The target is phosphinothricin N-acetyltransferase, a bacterial enzyme that inactivates the herbicide phosphinothricin by acetylating it. The binder is a nanobody, a single antibody domain of 114 residues.

Target sequence: MSDAIRLATVNDAAAICHIYNHYVLNTVISFEMEAVSADEMALRIEETLQQFPWLVYEADGRILGYAYASKWKVRKAYQHSVEGSVYLGQDSGGKGLGTLLYKALIAELAKQSVHAVLGGIVLPNPGSVALHEKLGFVKVAHLPQIGKKFDQWLDVGYWQLILQADETLTPSA
Starting binder sequence: DVQLQESGGGLVQAGGSLRLSCAASGSLLDYSQVGWWRQAPGKEREFVARILLNDIIFLADSVKGRFTISIDSAENTLALQMNRLKPEDTAVYYCFARRRDLYWGQGTQVTVSS

Folding the sequences together gives this model.
Amino acid sequence: MSDAIRLATVNDAAAICHIYNHYVLNTVISFEMEAVSADEMALRIEETLQQFPWLVYEADGRILGYAYASKWKVRKAYQHSVEGSVYLGQDSGGKGLGTLLYKALIAELAKQSVHAVLGGIVLPNPGSVALHEKLGFVKVAHLPQIGKKFDQWLDVGYWQLILQADETLTPSA
Amino acid sequence: DVQLQESGGGLVQAGGSLRLSCAASGSLLDYSQVGWWRQAPGKEREFVARILLNDIIFLADSVKGRFTISIDSAENTLALQMNRLKPEDTAVYYCFARRRDLYWGQGTQVTVSS
């Protein structure tokens, strides 16, 4: 893990909110409709860390971005699948931080019994698509008009990375 | 159509070393993961080592400190350096590469005599 990348703590909640709420209020990238309080974000960080990594990129005492994983779906057959999320501060783009954060998240998930990572991308988003494909994800779904924000129907695509090789060994004859 | 071909297997005394290679018809750097599995007679296949996203290395606990995995990008080969070999390392070793689909080599035999 990079010297600038570490696990989040609940004390990071305010900085993480500052980054996230920009996307909530001003973009279609997050499907959340209302700003999240620092107290609510602290609870999300704490809950996530019970099962999955939440990583921050910190430089000079500032959080420049973060990445975390969450459960894909609640039924037990999905227990080895997660959704990955990466958010960068507004001034942090174009420096490869998204690649560093997502790669660090993937490395942590691969140490656990996580088999599949999914990235959901509100389309179009060439930057996020490029980030996922650079990291070896492949597009597996396109869901037309699955969400609505700012009075617009929005498409979501899914990109998938398989982390483990053991279940993909040749078919038993 | 991806082809993978292992080489470097053979007979070696316990404590010795072998270096396995896997040659590929396409660039190994274009795969999300590449690595090695092994299967001893009468046993289930066992993970040995892999490289995820060209630089994240995983080794099975049974081989940590003894085996090293690497890609030679100039030769487009995946290597497994096996040191301090034990009789329990005796197996057929298979290389693999994954993007959307998973590809396997045909295997190379490693036999470690006591």

Residues are numbered sequentially along each chain as shown, not by an antibody numbering scheme. The site on the target has three parts. One is helical, with K103, I106, A107, A110, K111 and L135. One is made of strands, with V138, Q160, L161 and I162. The third is loop, chiefly L163 to L169, with H115 and G136 nearby. It is largely nonpolar, with lysines at the helical side and E167 in the loop.

In the starting model, the binder's CDR2 lies along the helical part: L53 sits against K103, I106 and L135, D55 forms a salt bridge with K103, and I56 and F58 cover A107 and A110. R50 hydrogen-bonds to Q164 and to the backbone of L163. CDR1 contributes Q33, and CDR3 contributes F96, R98 and R100, near A165, I162 and V138. Framework residues W37, R45 and W104 rest on the loop around L169.

Structures and outcomes here are both computed: each verdict reflects how a prediction model sees the interface, not a laboratory measurement. Each variant is compared with the baseline, the best design so far, which at first is the starting design.

### Trial 1: positions 33 and 98

The variant carries two mutations, Q to R at position 33 in CDR1 and R to Y at position 98 in CDR3. In the baseline, the Q33 side chain hydrogen-bonds to the backbone of the target's I162, and R98 packs against that same residue. Would this pair make the binder better, as predicted?

Result: Probably not; it looks much worse, and the baseline stays. Neither new side chain is placed with confidence, so the contacts cannot explain the drop, and the two mutations cannot be separated.

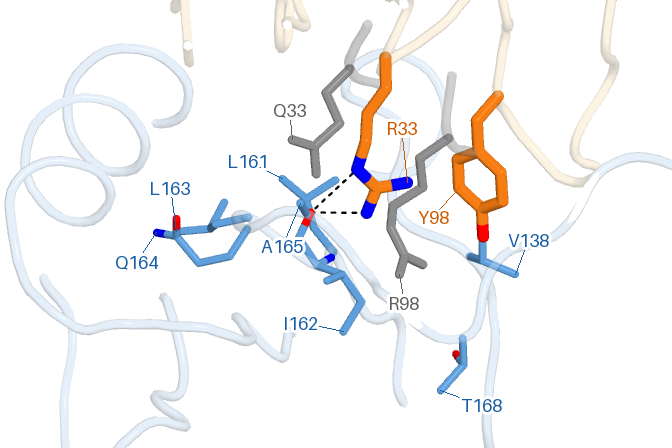
Q to R at position 33 and R to Y at position 98, with the old side chains in gray, the new ones in orange, and target residues V138, L161, I162, L163, Q164, A165 and T168 in blue. Here and below, any dashes link polar atoms that lie close in one sampled model; the text counts only contacts that most of the models share.

### Trial 2: position 33

The mutation is Q to L at position 33, replacing the side chain that hydrogen-bonds to the backbone of the target's I162. Which direction does the predicted affinity for the target move?

Result: Upward, plainly, and this variant becomes the new baseline. L33 now lies against the target's Q164 and A165. Nearby, L52 gains contact with I106 and L163, and the R98 side chain hydrogen-bonds to the backbone of Q164, while R100 loses its hydrogen bond to the backbone of K139. A likely reason is that a nonpolar side chain suits the surface beside A165 better than a polar one.

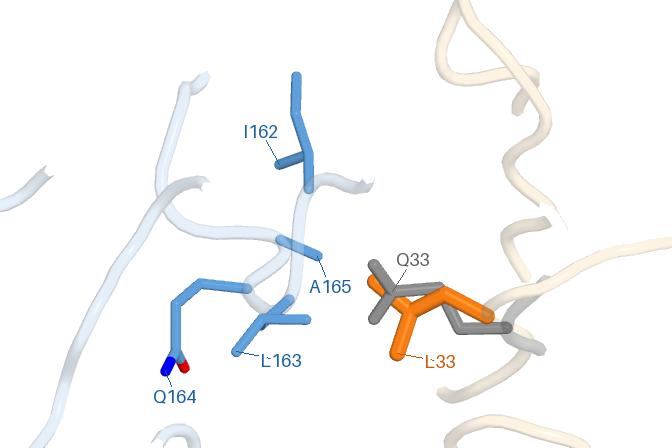
Q to L at position 33, shown beside target residues I162, L163, Q164 and A165.

### Trial 3: position 33

The mutation is L to R at position 33, where the baseline's leucine sits against the target's Q164 and A165. If it went into the binder, would the complex be predicted more or less stable?

Result: Less stable, by a large margin, so L33 stays. R33 does find partners: a salt bridge with the target's E167 and hydrogen bonds to the backbone of I162 and L163. But the whole pose shifts, W37 no longer packs against A165, and the R50 side chain moves its backbone hydrogen bond from L163 to A165. The new polar contacts probably do not repay that disturbance.

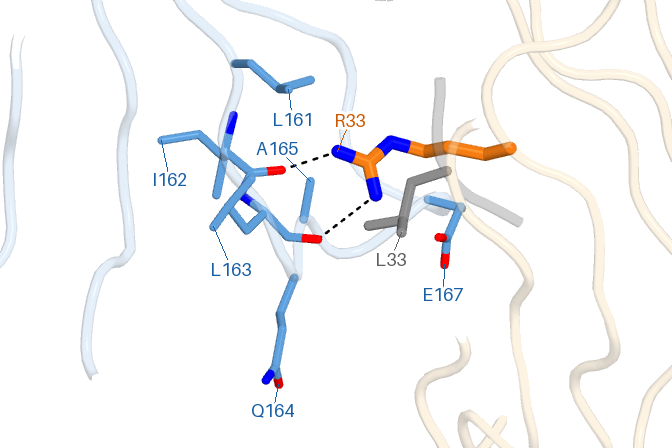
L to R at position 33, with target residues L161, I162, L163, Q164, A165 and E167.

### Trial 4: positions 33 and 98

This variant combines L to Q at position 33 with R to Y at position 98. L33 touches the target's Q164 and A165. R98 rests on I162, hydrogen-bonds to the backbone of Q164 and forms a salt bridge with E167. True or false: the pair strengthens predicted binding to the target.

Result: False; predicted binding gets weaker, and the baseline is kept. Q33 hydrogen-bonds to the backbone of I162, L163 and A165, and Y98 packs against I162, A165 and L169. However, L52 loses I106 and L163, and R50 loses its hydrogen bond to Q164. Tyrosine carries no charge to pair with E167, which may contribute, though the two mutations are not separated.

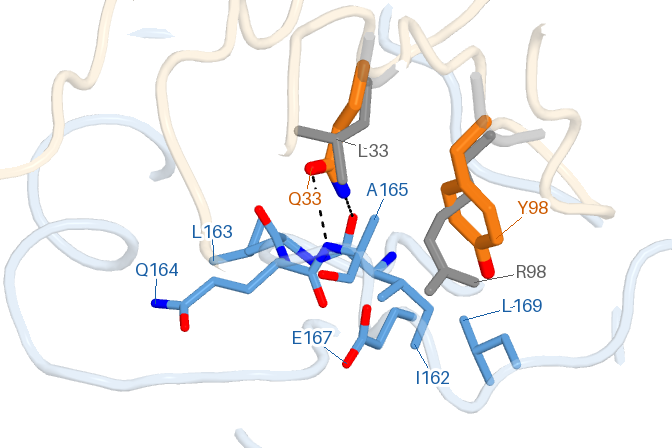
L to Q at position 33 and R to Y at position 98, with target residues I162, L163, Q164, A165, E167 and L169.

### Trial 5: position 55

The mutation is D to P at position 55 in CDR2, where the aspartate forms a salt bridge with the target's K103. How would predicted binding shift if the binder took it on?

Result: It would likely weaken, so D55 stays. P55 makes only slight contact with K103, and I56 lets go of that lysine too. The backbone of N54 picks up a hydrogen bond to K103, apparently not enough to compensate. The likely reason is charge: proline has none to offer the lysine.

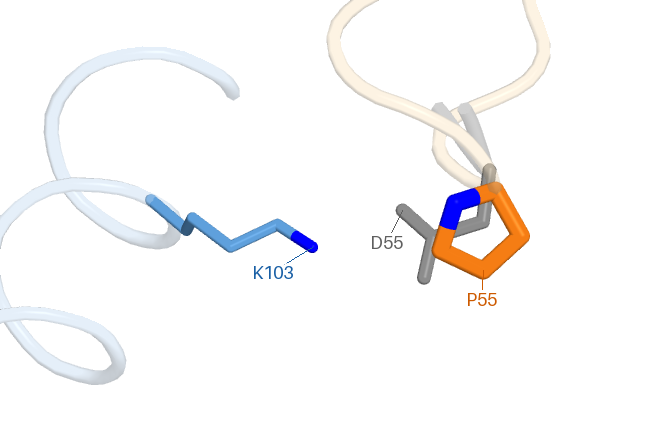
D to P at position 55, beside the target's K103.

### Trial 6: positions 33 and 53

Two mutations come together, L to A at position 33 and L to Y at position 53. L33 covers the target's Q164 and A165. L53 packs against K103, I106 and L135, and its backbone hydrogen-bonds to K103. Rate the pair as positive, negative or null for predicted affinity.

Result: Negative, most likely, and strongly so; both leucines remain. Neither replacement has a reliable position in the model, so no new contacts can be read, and the loss cannot be assigned to one mutation.

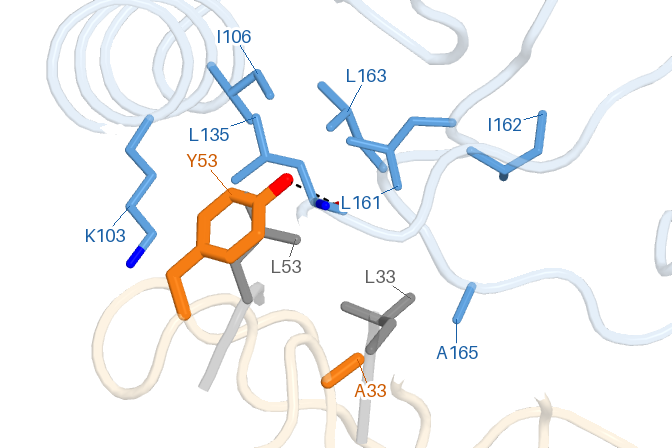
L to A at position 33 and L to Y at position 53, with target residues K103, I106, L135, L161, I162, L163 and A165.

### Trial 7: positions 55 and 56

This variant has D to Y at position 55 and I to W at position 56. D55 holds the salt bridge with the target's K103, and I56 lies against K103 and A107. Would the pair make the binder better, as predicted?

Result: Probably not; it looks much worse, and the baseline is unchanged. W56 keeps the contacts of the isoleucine, but Y55 finds no stable partner on the target. L52 also loses I106, and F58 loses K111. The missing negative charge opposite K103 is a plausible factor, though W56 may matter too.

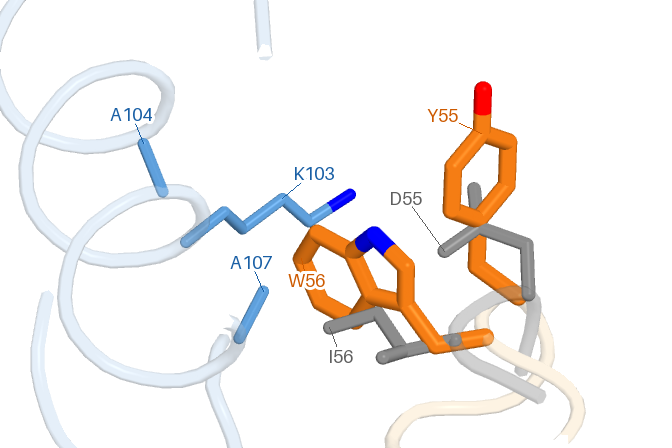
D to Y at position 55 and I to W at position 56, with target residues K103, A104 and A107.

### Trial 8: positions 50 and 58

The mutations are R to I at position 50 and F to W at position 58, both in CDR2. The R50 side chain hydrogen-bonds to Q164 and to the backbone of L163 on the target, while F58 packs against A110 and K111. Which direction does the predicted affinity move?

Result: Downward, by a large step, so neither mutation is carried forward. The model does not settle on a position for either side chain. Isoleucine cannot make the hydrogen bonds of the arginine side chain, which may be part of the cause, but F58 changed as well.

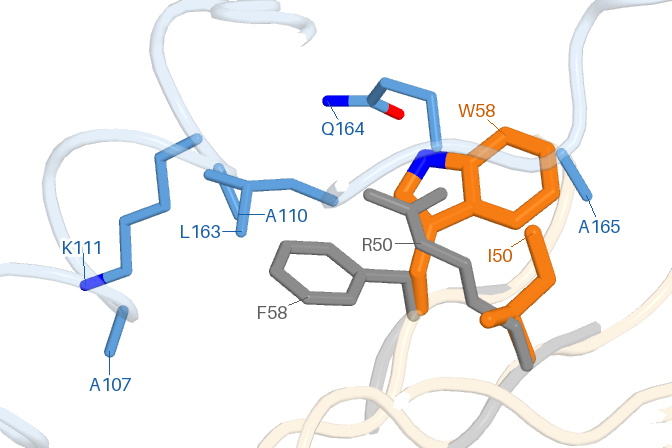
R to I at position 50 and F to W at position 58, laid onto the earlier design's pose, with target residues A107, A110, K111, L163, Q164 and A165.

### Trial 9: positions 96 and 98

Here F to L at position 96 joins R to K at position 98. F96 rests on the target's A165. R98 packs against I162, hydrogen-bonds to the backbone of Q164 and pairs with E167. Would the complex be predicted more or less stable?

Result: Less stable, by a wide margin; the baseline stands. L96 still reaches A165 and K98 still reaches I162, but the hydrogen bond and salt bridge at position 98 are gone. L33 and W37 also lose contacts with A165, and L52 loses I106. Lysine keeps the positive charge, so charge alone is probably not enough here, though the change at position 96 clouds the reading.

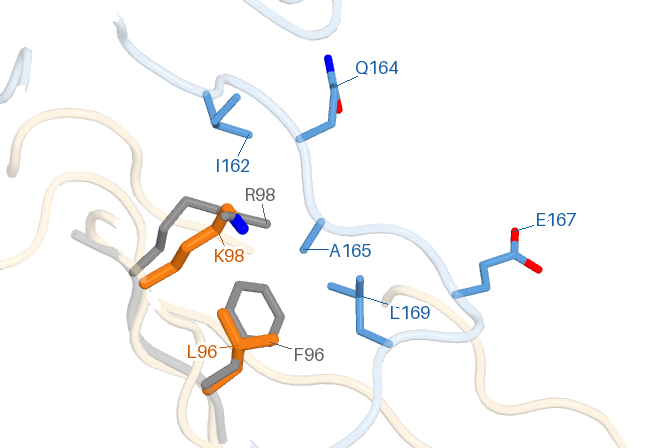
F to L at position 96 and R to K at position 98, with target residues I162, Q164, A165, E167 and L169.

### Trial 10: positions 52 and 58

The variant pairs L to R at position 52 with F to Y at position 58. L52 packs against the target's I106 and L163, and F58 against A110 and K111. True or false: the pair strengthens predicted binding.

Result: False; predicted binding gets much weaker, and L52 and F58 stay. Neither new side chain can be located confidently. A charged arginine is a poor match for nonpolar I106 and L163, which may explain some of the loss, but the two mutations are untested apart.

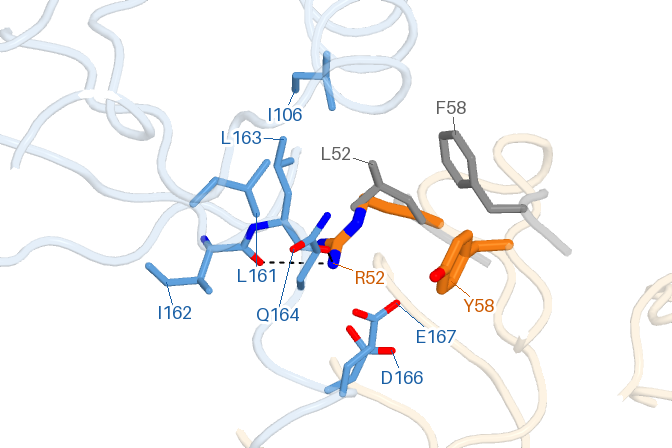
L to R at position 52 and F to Y at position 58, with target residues I106, L161, I162, L163, Q164, D166 and E167.

### Trial 11: positions 50 and 53

The mutations are R to H at position 50 and L to V at position 53. R50 hydrogen-bonds to the target's Q164 and the backbone of L163. L53 packs against K103, I106 and L135, with a backbone hydrogen bond to K103. How would predicted binding shift?

Result: It would likely weaken, and severely, so the baseline holds. H50 makes only marginal contact with L163, and V53 keeps K103 but not I106 or L135. W37 loses its hydrogen bond to the backbone of A165, and I56 loses K103; R99 gains V138. Both replacements are smaller, which may leave contacts unfilled, but their shares are unknown.

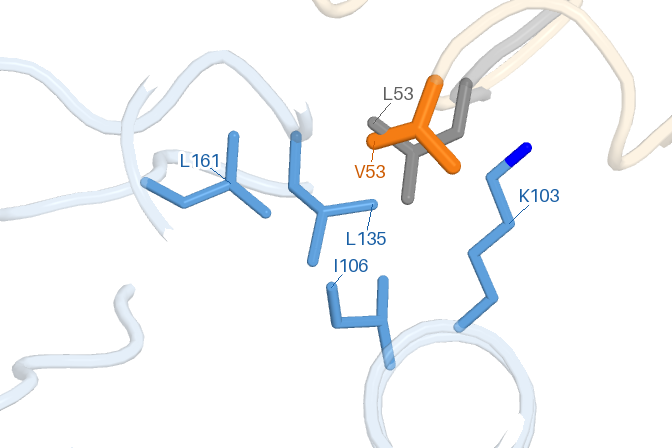
L to V at position 53, one of this variant's two mutations, with target residues K103, I106, L135 and L161.

### Trial 12: position 55

The mutation is D to W at position 55, replacing the salt-bridge partner of the target's K103. Rate it as positive, negative or null for predicted affinity.

Result: Negative, most likely, and by a large amount; D55 is retained. W55 does pack against K103. Around it, though, L53 loses K103, L52 loses I106, and R50 loses its hydrogen bond to the backbone of L163. Contact with the lysine probably cannot replace a charge pair.

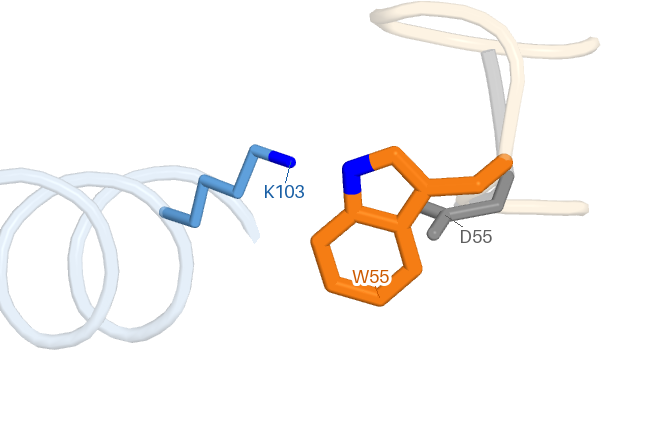
D to W at position 55, beside the target's K103.

### Trial 13: position 55

The mutation is D to F at position 55, again removing the salt bridge with the target's K103. Would it make the binder better, as predicted?

Result: Probably not; it looks worse, and the baseline is kept. F55 lies against K103, while L53 and I56 both lose that lysine and L52 loses I106. As with the other replacements here, the likely cost is the lost negative charge.

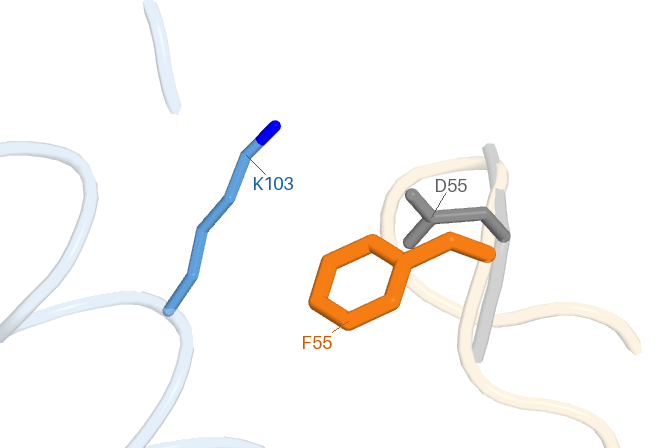
D to F at position 55, beside the target's K103.

### Trial 14: position 32

The mutation is S to G at position 32 in CDR1. The serine has only light contact with the target's G136 and L161. Which direction does the predicted affinity move?

Result: Downward, plainly, so S32 stays. G32 touches L135, G136 and L161, just as lightly. Elsewhere R99 gains V138 and F58 loses K111. These small changes do not clearly explain the decline.

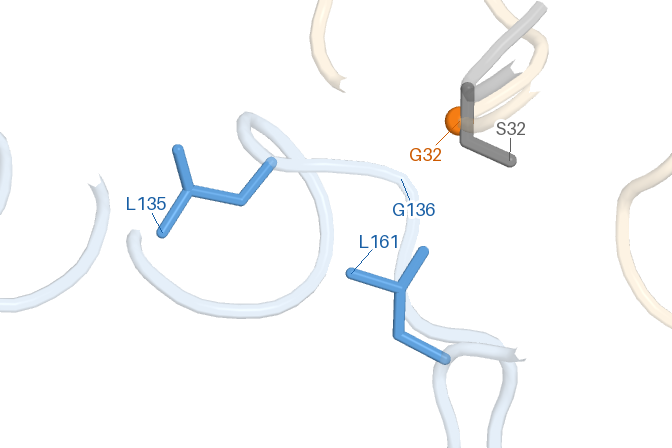
S to G at position 32, with target residues L135, G136 and L161.

### Trial 15: position 53

The mutation is L to F at position 53. The leucine packs against the target's K103, I106 and L135, and its backbone hydrogen-bonds to K103. Would the complex be predicted more or less stable?

Result: Less stable, and L53 is kept. F53 retains all three packing contacts and adds L161, but the backbone hydrogen bond is no longer seen. L52 loses I106 and L163, and I56 loses K103. The larger aromatic ring may crowd out its neighbours' contacts.

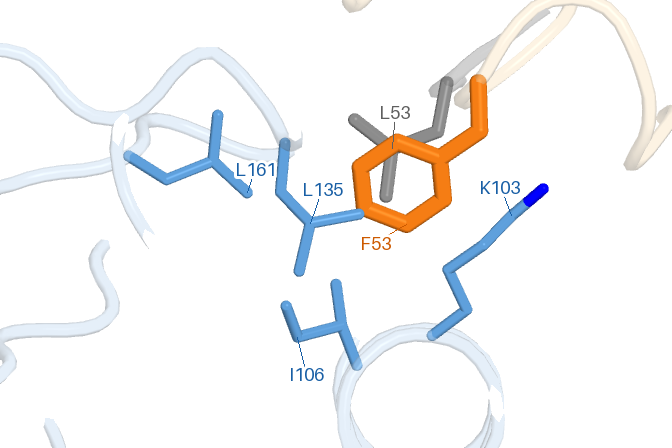
L to F at position 53, with target residues K103, I106, L135 and L161.

### Trial 16: position 33

The mutation is L to W at position 33, where the leucine sits against the target's Q164 and A165. True or false: it strengthens predicted binding.

Result: False; predicted binding gets much weaker, and the baseline keeps L33. The tryptophan has no dependable placement, so its contacts cannot be described. Its bulk may be too much for this spot, though the model does not show how.

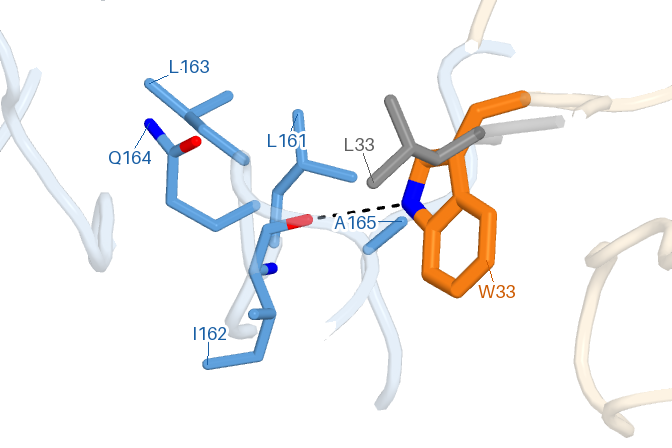
L to W at position 33, with target residues L161, I162, L163, Q164 and A165.

### Trial 17: positions 50 and 100

This variant joins R to K at position 50 with R to I at position 100 in CDR3. R50 hydrogen-bonds to the target's Q164 and the backbone of L163, and R100 packs against V138. How would predicted binding shift?

Result: It would probably strengthen, plainly, and the variant becomes the new baseline. K50 keeps both hydrogen bonds. I100 still covers V138 and adds Q160 and I162, and R99 gains V138. Nonpolar isoleucine plausibly suits V138 and I162, but no variant separates the two mutations.

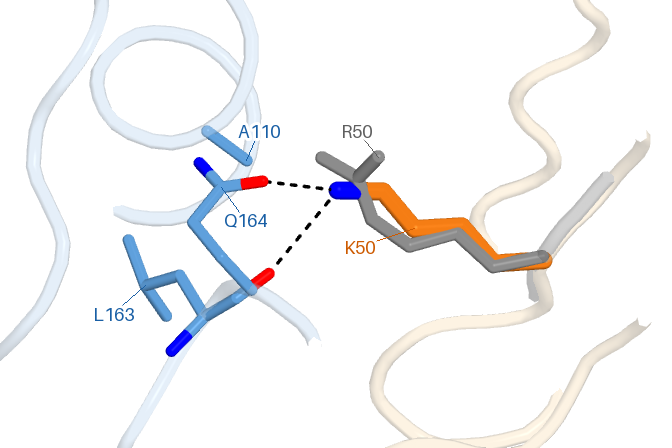
R to K at position 50, one of this variant's two mutations, with target residues A110, L163 and Q164.

### Trial 18: positions 50 and 98

The mutations are K to R at position 50 and R to Y at position 98. K50 hydrogen-bonds to the target's Q164 and the backbone of L163. In this baseline, R98 packs against I162 and hydrogen-bonds to the backbone of Q164. Rate the pair as positive, negative or null for predicted affinity.

Result: Negative, most likely, and strongly so; the baseline remains. R50 keeps the hydrogen bond to L163 but only packs against Q164. Y98 rests on I162 and L169 without the hydrogen bond to Q164. L53 gains a backbone hydrogen bond to K103, yet L52 loses I106 and I100 loses Q160 and I162. The lost polar contacts may matter, but the blame cannot be divided.

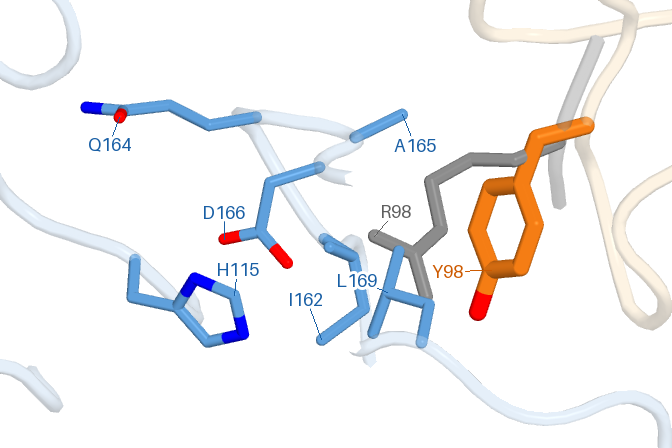
R to Y at position 98, one of this variant's two mutations, with target residues H115, I162, Q164, A165, D166 and L169.

### The best design and what the target wants

The overall best is the variant from trial 17. It differs from the start by Q to L at position 33, R to K at position 50 and R to I at position 100. It is predicted to be far better than the start, with moderate confidence in the modelled interface.

Final binder sequence: DVQLQESGGGLVQAGGSLRLSCAASGSLLDYSLVGWWRQAPGKEREFVAKILLNDIIFLADSVKGRFTISIDSAENTLALQMNRLKPEDTAVYYCFARRIDLYWGQGTQVTVSS

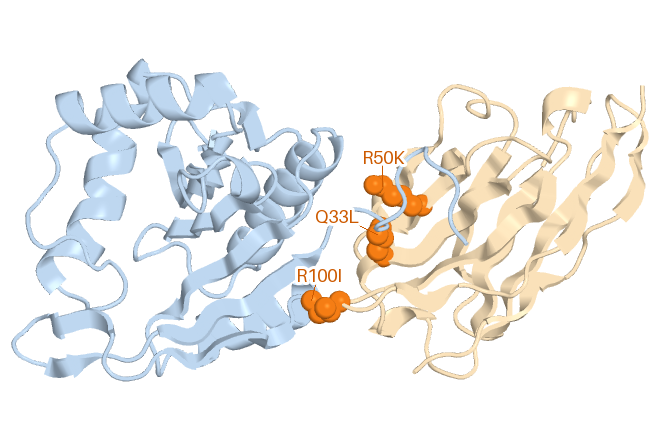
The whole final complex, with the target in pale blue, the binder in pale orange, and the side chains that differ from the start as orange spheres.

Against the helical part of this target, the predictions favor a negative charge at binder position 55, facing K103. Proline, phenylalanine and tryptophan each do worse there alone, and tyrosine fails in a pair. Leucine is favored at 53, where phenylalanine alone is worse and valine and tyrosine appear only in losing pairs. L52, I56 and F58 supply nonpolar cover; their replacements also fail, but only in pairs, so those lessons are tentative.

Near A165, position 33 favors a mid-sized nonpolar side chain. Leucine beats glutamine, while arginine and tryptophan are each much worse alone. Position 50 favors a long side chain that can hydrogen-bond to Q164 and the backbone of L163. Lysine and arginine both can, and which is better remains open. Arginine is the safer choice at 98, since tyrosine and lysine lose every time, though always with a partner mutation. Isoleucine at 100 looks well matched to V138 and I162, but it arrived together with K50. F96 should probably stay, although leucine was tried there only in a pair.

S32 is worth keeping even though its contacts do not say why. The broader caution is that added contacts are not enough: arginine at 33 and phenylalanine at 53 both gain some, yet are predicted to be worse as the contacts around them change.